Q: A binder has to pay for stripping water from its target. How can a minibinder do that on a site of ketohexokinase that mixes aromatic rings with polar and charged groups? The target, from an arthropod, and the starting design are these.

Target: MGKKILCVGLCCLDLVMYCKSYPIEDSDQRSLSHSWQRGGNASNNCSVFAEFGIPVEILGTMSNDIGGQFMKEDFKKCGIFFENCHFYEEYESPVSSDWINVQNGSRTILFSNKNMPEVSFEDFKCLDLNNYSWIHFEEKCMWYQGRL

Starting binder: QRRLAPGATNNLYFELPRDALEEAALTLAEIFAEAIGADGMDIEVDDDSVDVTLSDKDGRRINIFFRPDDDDDDDDDDDVAAFIASIRNSDRR

This is the structural model for those sequences.
């Protein structure tokens, strides 16, 4: 099997609302529809690679809550490798609330994270790097050799 | 983050240290082109960006946008860029 692409970064649950127009503050409006999606930039890049048949792996942090189980099942369905991800019992899945205006395609995003840890340098160092042809880090790695 | 419906676009977005943009874009473009059997590749390089367009034989397009990570100024990102460069040099030999 050929080498994989590795994407390192955030995994989150996207709760997407499709609306005719941006909601009015302090109002009660109906959406056109909604969907649950797996999100995060690294996680989304994995979906694009997988759709084109390129072997791909995600290195991220996830919860074992309902959001994390949703994301795990979605990685399986897409054929994205995730076995090196760190799953936590004590943290909740990050959530993105996305409001899509279908008339112009604009997106308004509220993101909530209850301190889900970032991927650590120790998690990364345990990888066999010969398995990968390209490694992308979605967000700044917070590990620093003098600090850690 | 990608927020559009599946199948509407085939876009990838990468933020990298400024001094790594061009080499990273060329390396990833080669990996993608080989993996998908691309018929064509167009690379547009600018001071602050690299845009790659790949087409496969079925006419599907992938647009890859490389942009600098301007809010990243600590040493960890430089270490990561050097590590990625070492992998690319090893793979090319």
């Amino acid at each position: 099997m050929g080498k994989k692409i590795l994407c390192v970064g955030l995994c989150c649950l996207d709760l997407v609302m499709y609306c005719k127009s941006y909601p009015i503050e302090d109002s009660d409006q109906r959406s056109l529809s909604h969907s649950w999606q797996r999100g995060g930039n690294a996680s989304n890049n994995c979906s694009v690679f997988a759709e084109f048949g390129i072997p791909v792996e995600i290195l991220g942090t996830m919860s074992n809550d309902i959001g994390g189980q949703f994301m795990k099942e979605d990685f399986k369905k897409c054929g994205i490798f995730f076995e090196n991800c760190h799953f936590y019992e004590e943290y909740e899945s990050p959530v993105s609330s996305d409001w899509i205006n279908v008339q112009n395609g604009s997106r308004t995003i509220l993101f909530s994270n209850k301190n889900m840890p970032e991927v650590s340098f120790e998690d990364f160092k345990c990888l066999d790097l010969n398995n990968y042809s390209w490694i992308h880090f979605e967000e700044k790695c917070m590990w620093y050799q003098g600090r850690l | 983050q990608r927020r559009l419906a599946p199948g509407a676009t085939n876009n990838l977005y990468f933020e990298l240290p400024r001094d790594a943009l061009e080499e990273a874009a060329l390396t990833l473009a080669e990996i993608f082109a080989e993996a998908i059997g691309a018929d064509g590749m167009d690379i547009e390089v600018d001071d602050d960006s690299v845009d790659v367009t790949l087409s496969d034989k079925d006419g599907r397009r992938i647009n890859i946008f490389f942009r600098p990570d301007d809010d990243d100024d600590d040493d960890d990102d430089d270490d990561v860029a050097a590590f990625i460069a070492s992998i690319r040099n090893s793979d090319r030999r």

A: In general, by covering nonpolar surface with side chains that fit, while leaving polar groups a partner or access to water. The starting design has no reliably predicted binding position. All structures here are computed, and every change in binding is a prediction rather than a measurement. Each variant is compared with the template, the best design up to that point.

Q: What does Y13N do in the binder's first strand?

A: The modelled interface is essentially unchanged. A small amide replaces an aromatic ring, but neither version settles on the target, so there are no dependable contacts to compare. Y13 stays.

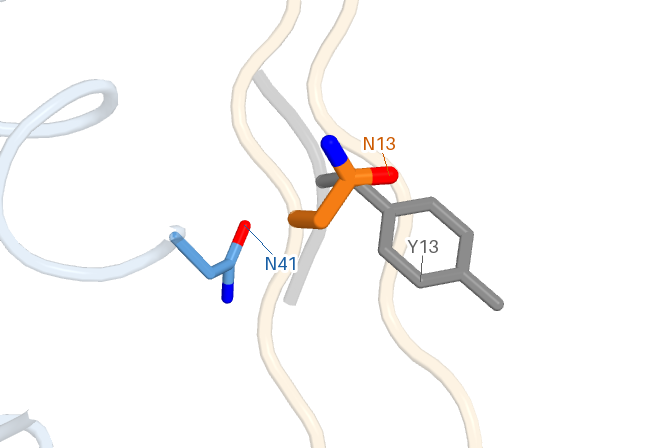
Y13N near target N41, with the old side chain in gray, the new one in orange and target residues in blue. Dashes in these pictures mark polar contacts in a single prediction; the discussion ignores those that don't recur across predictions.

Q: And Q1R, at the binder's N-terminus?

A: The predicted effect is neutral. With a positive side chain on this loop, the binder's placement is as uncertain as before, and Q1 is kept.

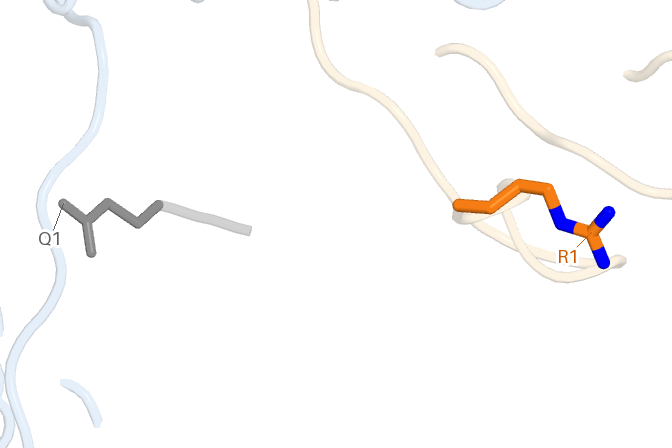
Q1R, with the old binder laid onto the new pose and no target residue close enough to draw.

Q: What about D76S, in the second helix?

A: It performs about equally in silico. The replacement removes one charge from a very acidic stretch, but the serine finds no consistent partner on the target. The starting design remains the template.

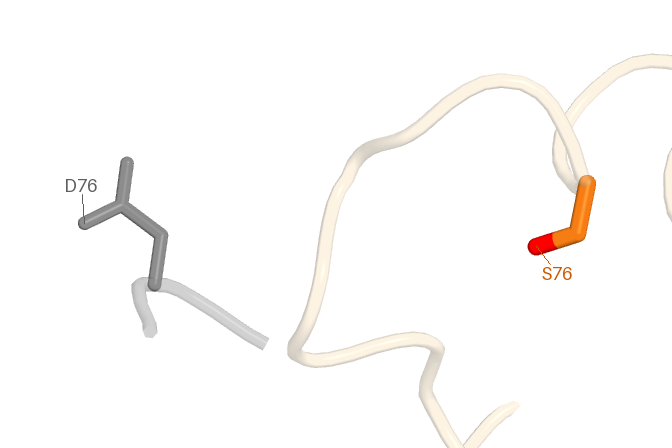
D76S, with the old binder superimposed on the new pose and no target residue within drawing range.

Q: How does T27D fare in the first helix?

A: The modelled interface improves. The binder now takes up a credible position, with D27 lying against target W134. Aspartate is not an obvious packing partner for tryptophan, so that contact alone hardly explains the gain. D27 enters the template.

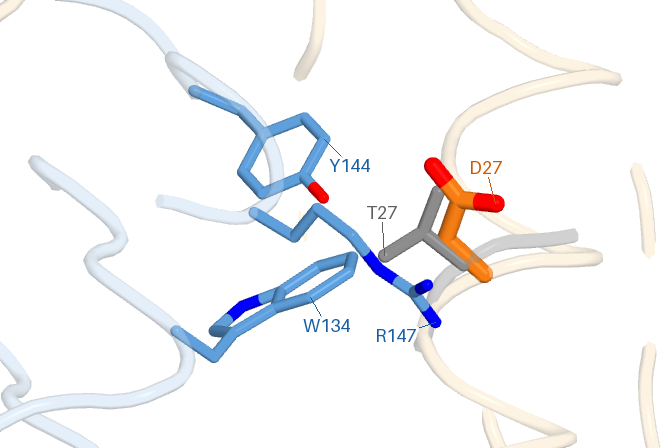
T27D with target W134, Y144 and R147.

Q: What follows from F14V, in the first strand?

A: Predicted affinity decreases. Binder F14 rests against target F49 and H136, and with valine there the binder has no dependable placement. Valine suits a strand, but probably lacks the reach and flat surface to cover those rings. F14 stays.

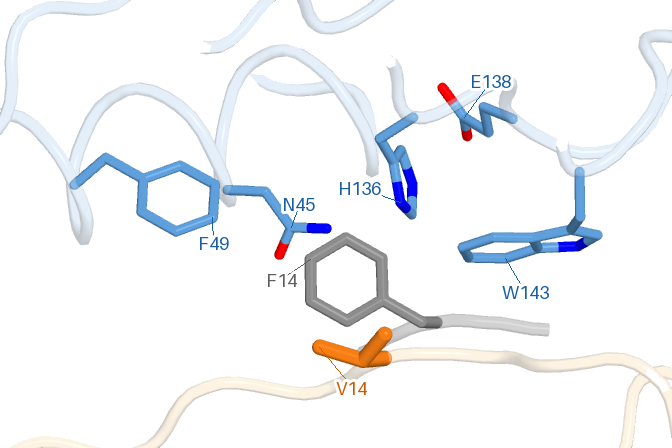
F14V with target N45, F49, H136, E138 and W143.

Q: And I87V, in a loop toward the binder's C-terminus?

A: The two are about level by the score. The binder shifts, yet valine touches target L129 just as isoleucine does, suggesting that the extra carbon matters little. The template keeps I87.

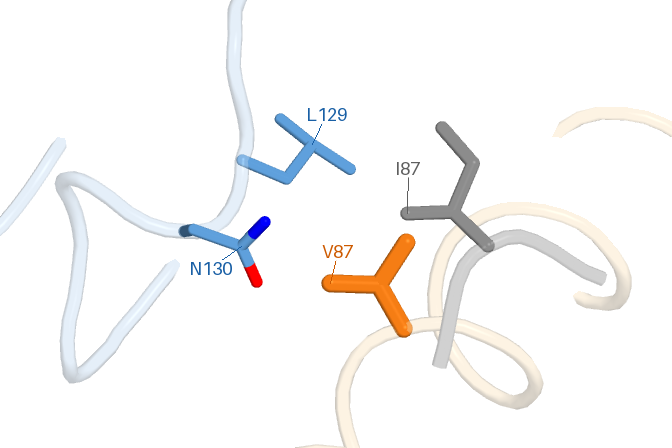
I87V beside target L129 and N130.

Q: What does reversing a first-strand charge with E15R do?

A: Predicted affinity holds roughly steady. Binder E15 only grazes target H136 and W143. In a shifted pose, R15 makes a backbone hydrogen bond to H136 and binder V80 meets W143, but these bring no net advantage. The replacement is not kept.

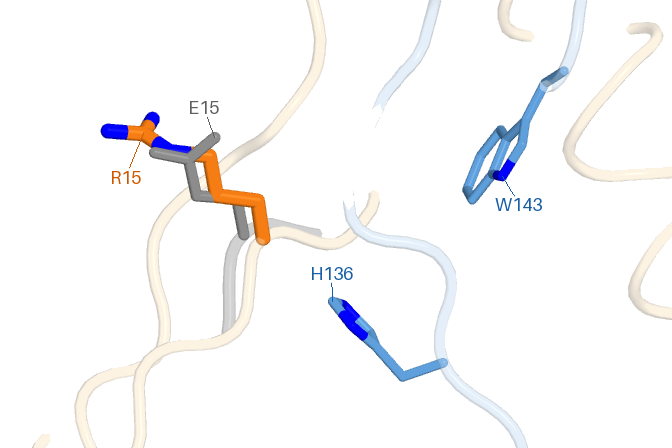
E15R beside target H136 and W143.

Q: How about L28W, in the first helix?

A: The variant underperforms in silico. Binder L28 sits against target W134, whereas W28 leaves the complex without a well-defined arrangement. The larger, rigid ring may not fit where leucine does, and L28 stays.

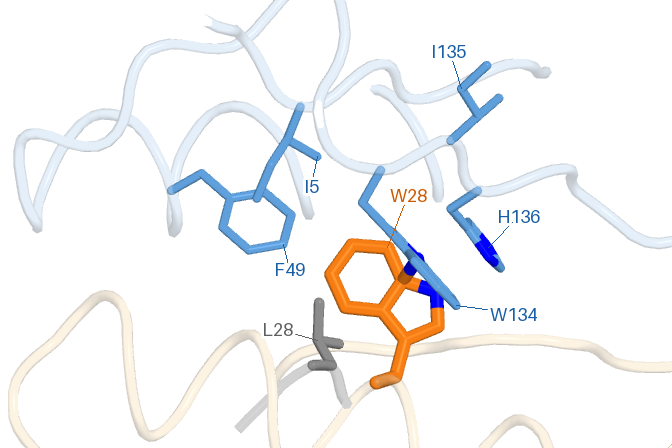
L28W with target I5, F49, W134, I135 and H136.

Q: What happens with I84A, in the second helix?

A: The predicted effect is negligible. Isoleucine's contact with target F137 goes, alanine has no lasting partner, and the binder adopts a different pose. That contact appears dispensable, though the rearrangement blurs the comparison. I84 is retained.

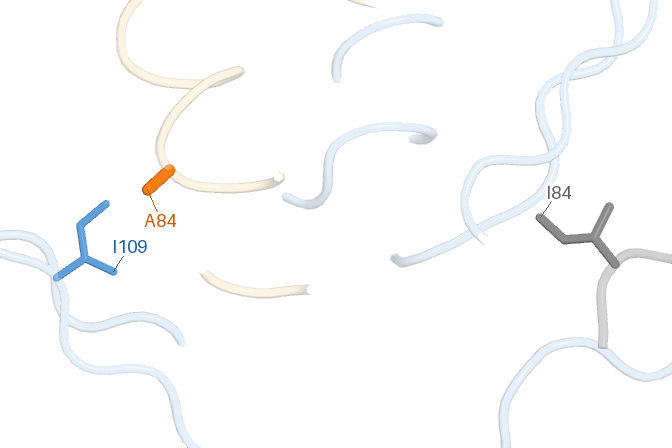
I84A near target I109, with the old binder laid onto the new pose.

Q: And D56M, in the third strand?

A: The modelled interface deteriorates. Binder D56 touches target F52, and although methionine might seem a better neighbour for that ring, the variant has no reliable docking position. The contacts do not say why. D56 stays.

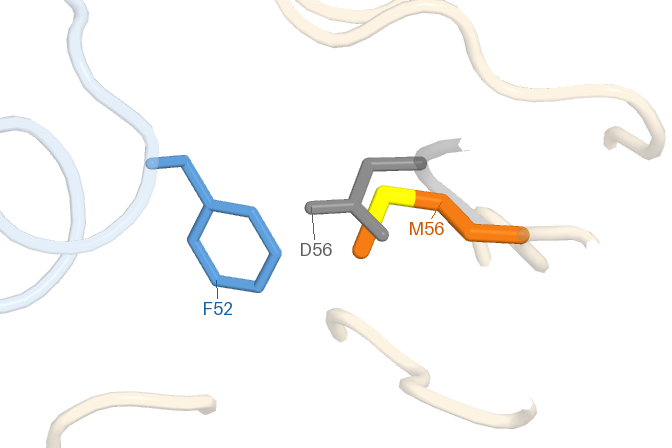
D56M near target F52, with the variant laid onto the earlier design's pose.

Q: What does E15G do?

A: Its predicted effect is negative, and the binder's position becomes uncertain. Since E15 only brushes target H136 and W143, lost packing is an unlikely cause. Glycine's flexibility may instead loosen the strand that carries binder F14. The template is unchanged.

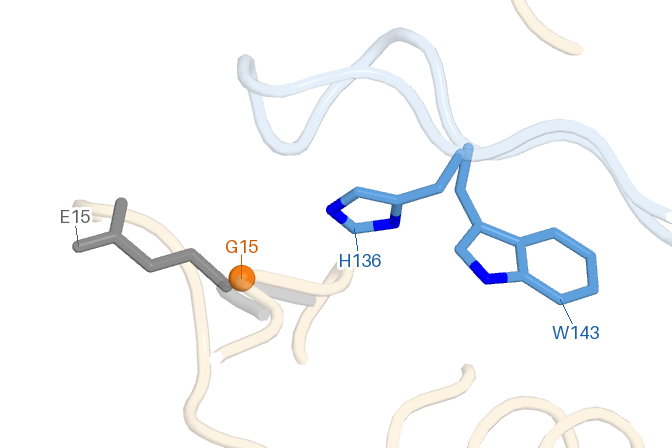
E15G beside target H136 and W143.

Q: And E15N, at the same position?

A: This variant is superior by the score. The slight touch on target H136 and W143 gives way to a backbone hydrogen bond to H136. As the binder shifts, its D76 forms a salt bridge with target K140 and its I84 leaves target F137. Arginine also makes a backbone bond to H136, without benefit, so that bond cannot be the whole explanation. A compact, neutral side chain may suit the spot while restraining the strand more than glycine does. N15 joins D27 in the template.

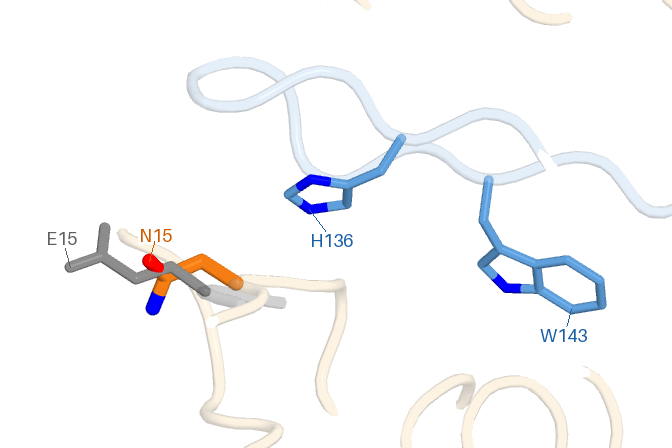
E15N beside target H136 and W143.

Q: What comes of L4Y, in the N-terminal loop?

A: Predicted affinity falls. Leucine lies against target E51, but tyrosine holds no stable contact. The binder moves, its N15 and L16 both lose target H136, and its F32 comes off target F52. The bulkier ring seems unable to take over leucine's seat, so L4 stays.

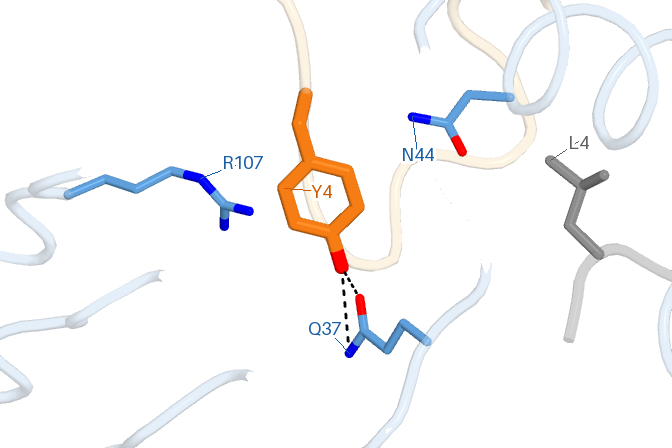
L4Y with target Q37, N44 and R107, the old binder laid onto the new pose.

Q: How does N10R, in the first strand, compare?

A: It outperforms the template in silico by a wide margin. Binder N10 touches only target F52, while R10 lies along V48 and F52 and forms a salt bridge with E51. Arginine plausibly suits this patch because its long stem covers nonpolar surface and its charged tip reaches the acid.

The pose adjusts too. Binder L4 gains a backbone-to-backbone hydrogen bond with target E51, and binder A24 a backbone hydrogen bond to target W134. In exchange, binder Y13 loses its backbone hydrogen bonds to target N41 and N45, and binder R60 leaves F52. R10 is carried forward.

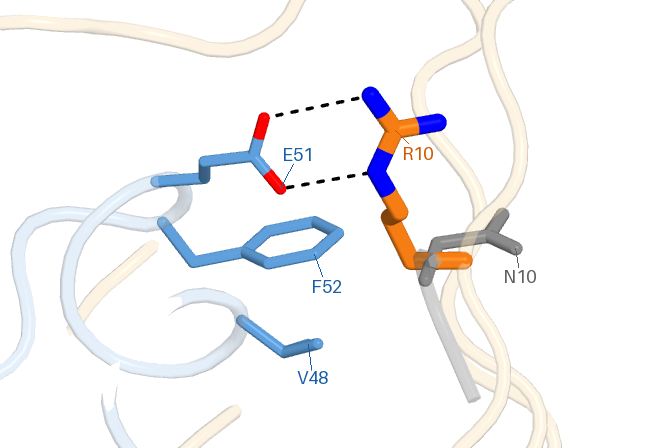
N10R with target V48, E51 and F52.

Q: What does L28W do on this template?

A: The modelled interface deteriorates sharply. Tryptophan touches target F49 and W134, as leucine does, but the binder is displaced. Its F14 loses W134, and its N15 and L16 lose target H136. New contacts, from binder Y13 to target N45, binder F83 to target F121 and binder I84 to target Y144, do not compensate. Both tests of this replacement suggest too little room for tryptophan, and L28 stays.

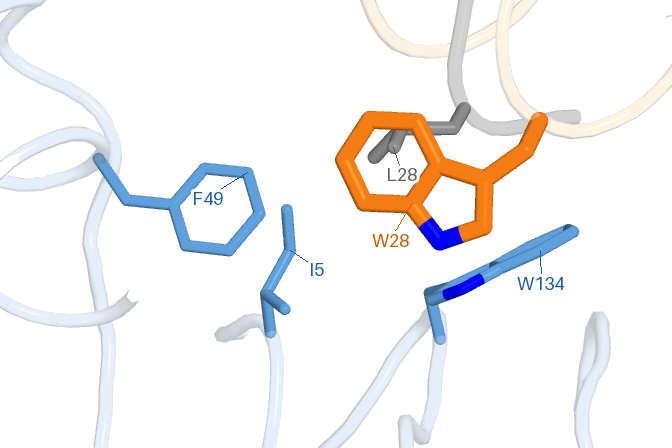
L28W with target I5, F49 and W134.

Q: And I62L, in the fourth strand?

A: Predicted affinity decreases steeply. Both isomers touch target F52, but the pose shifts. Binder N15 and L16 lose target H136, and binder A24 loses its bond to target W134. Binder F32, I36 and V80 pick up target I5, I54 and F121, respectively. Isoleucine branches closer to the backbone and favors strands, so it may hold this region in a shape that leucine does not. I62 is kept.

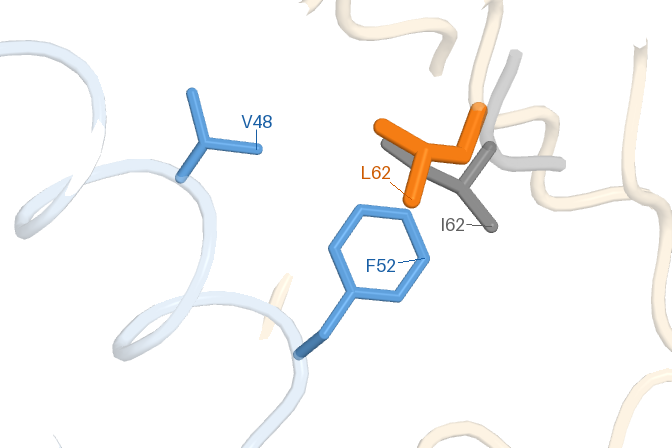
I62L beside target V48 and F52.

Q: What about R3M, in the N-terminal loop?

A: There is little difference by the score. Arginine rests on target G53, while methionine, in a shifted pose, just skims target E51. Neither the charge nor the G53 contact seems essential. R3 stays.

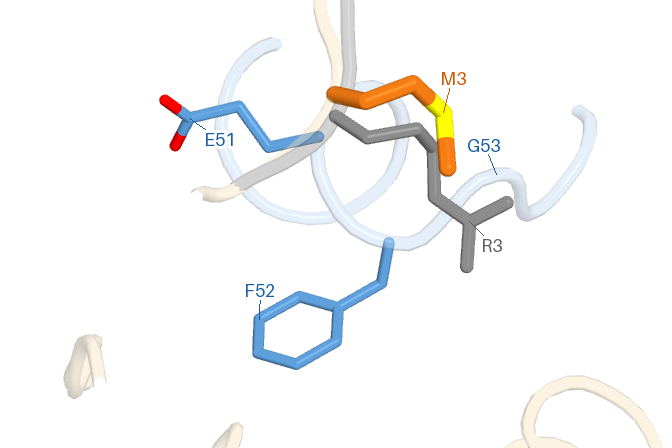
R3M with target E51, F52 and G53.

Q: And L4R, next to it?

A: The predicted effect is strongly negative. Binder L4 nestles against target E51 and F52 and shares a backbone hydrogen bond with E51. Arginine could in principle pair with that acid, but it keeps no steady contact and the binder sits differently. Together with the tyrosine result, this suggests that a compact hydrophobic side chain helps seat the loop. The replacement is dropped.

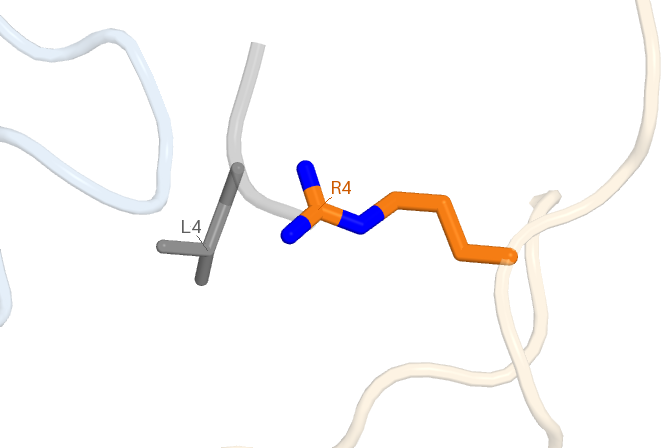
L4R, with the old binder laid onto the new pose and no target residue near enough to show.

Q: Which design is best overall?

A: The one carrying T27D, E15N and N10R. It far outperforms the starting design in silico, and its interface is predicted with confidence.

Final binder: QRRLAPGATRNLYFNLPRDALEEAALDLAEIFAEAIGADGMDIEVDDDSVDVTLSDKDGRRINIFFRPDDDDDDDDDDDVAAFIASIRNSDRR

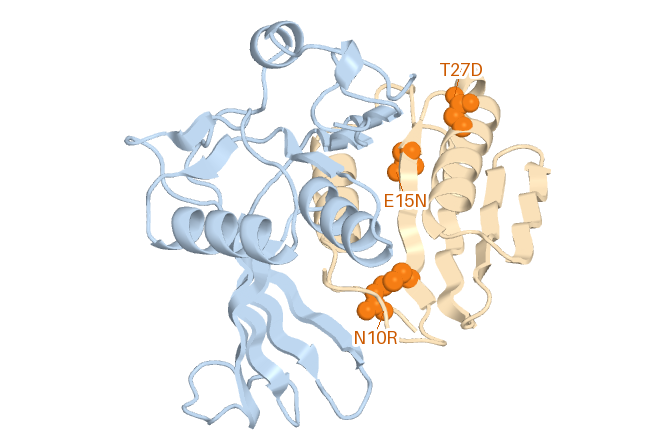
The whole final complex, with the target in pale blue, the binder in pale orange and side chains that differ from the start as orange spheres.

Q: What does this target want from a binder?

A: The predictions favor continuous hydrophobic cover over target V48, F49, F52, I54, W134 and H136, with polar anchors around it. On the binder's first strand, that means arginine at 10 to span V48 and F52 and pair with E51, an aromatic F14 against N45, F49, W134 and H136, and a compact, neutral N15. Binder L28 on F49 and W134, I62 on F52, and L4 on E51 and F52 appear to need the right shape as well as nonpolar character. Binder L12, L16, I31, F32, A35, I36 and F66 extend the cover, though they are untested.

Backbone hydrogen bonds from binder L4, N15 and A24 to target E51, H136 and W134, respectively, look worth preserving. D27 is favored too, although it has no steady contact in the final model. Binder R92 lies near the like-charged target R107, at an unknown cost, while binder positions 3, 84 and 87 tolerate the replacements tried.

The predictions argue against valine at 14, glycine at 15, tryptophan at 28, methionine at 56, leucine at 62, and tyrosine or arginine at 4. They also warn against gaining contacts elsewhere at the price of the hold on target W134 and H136.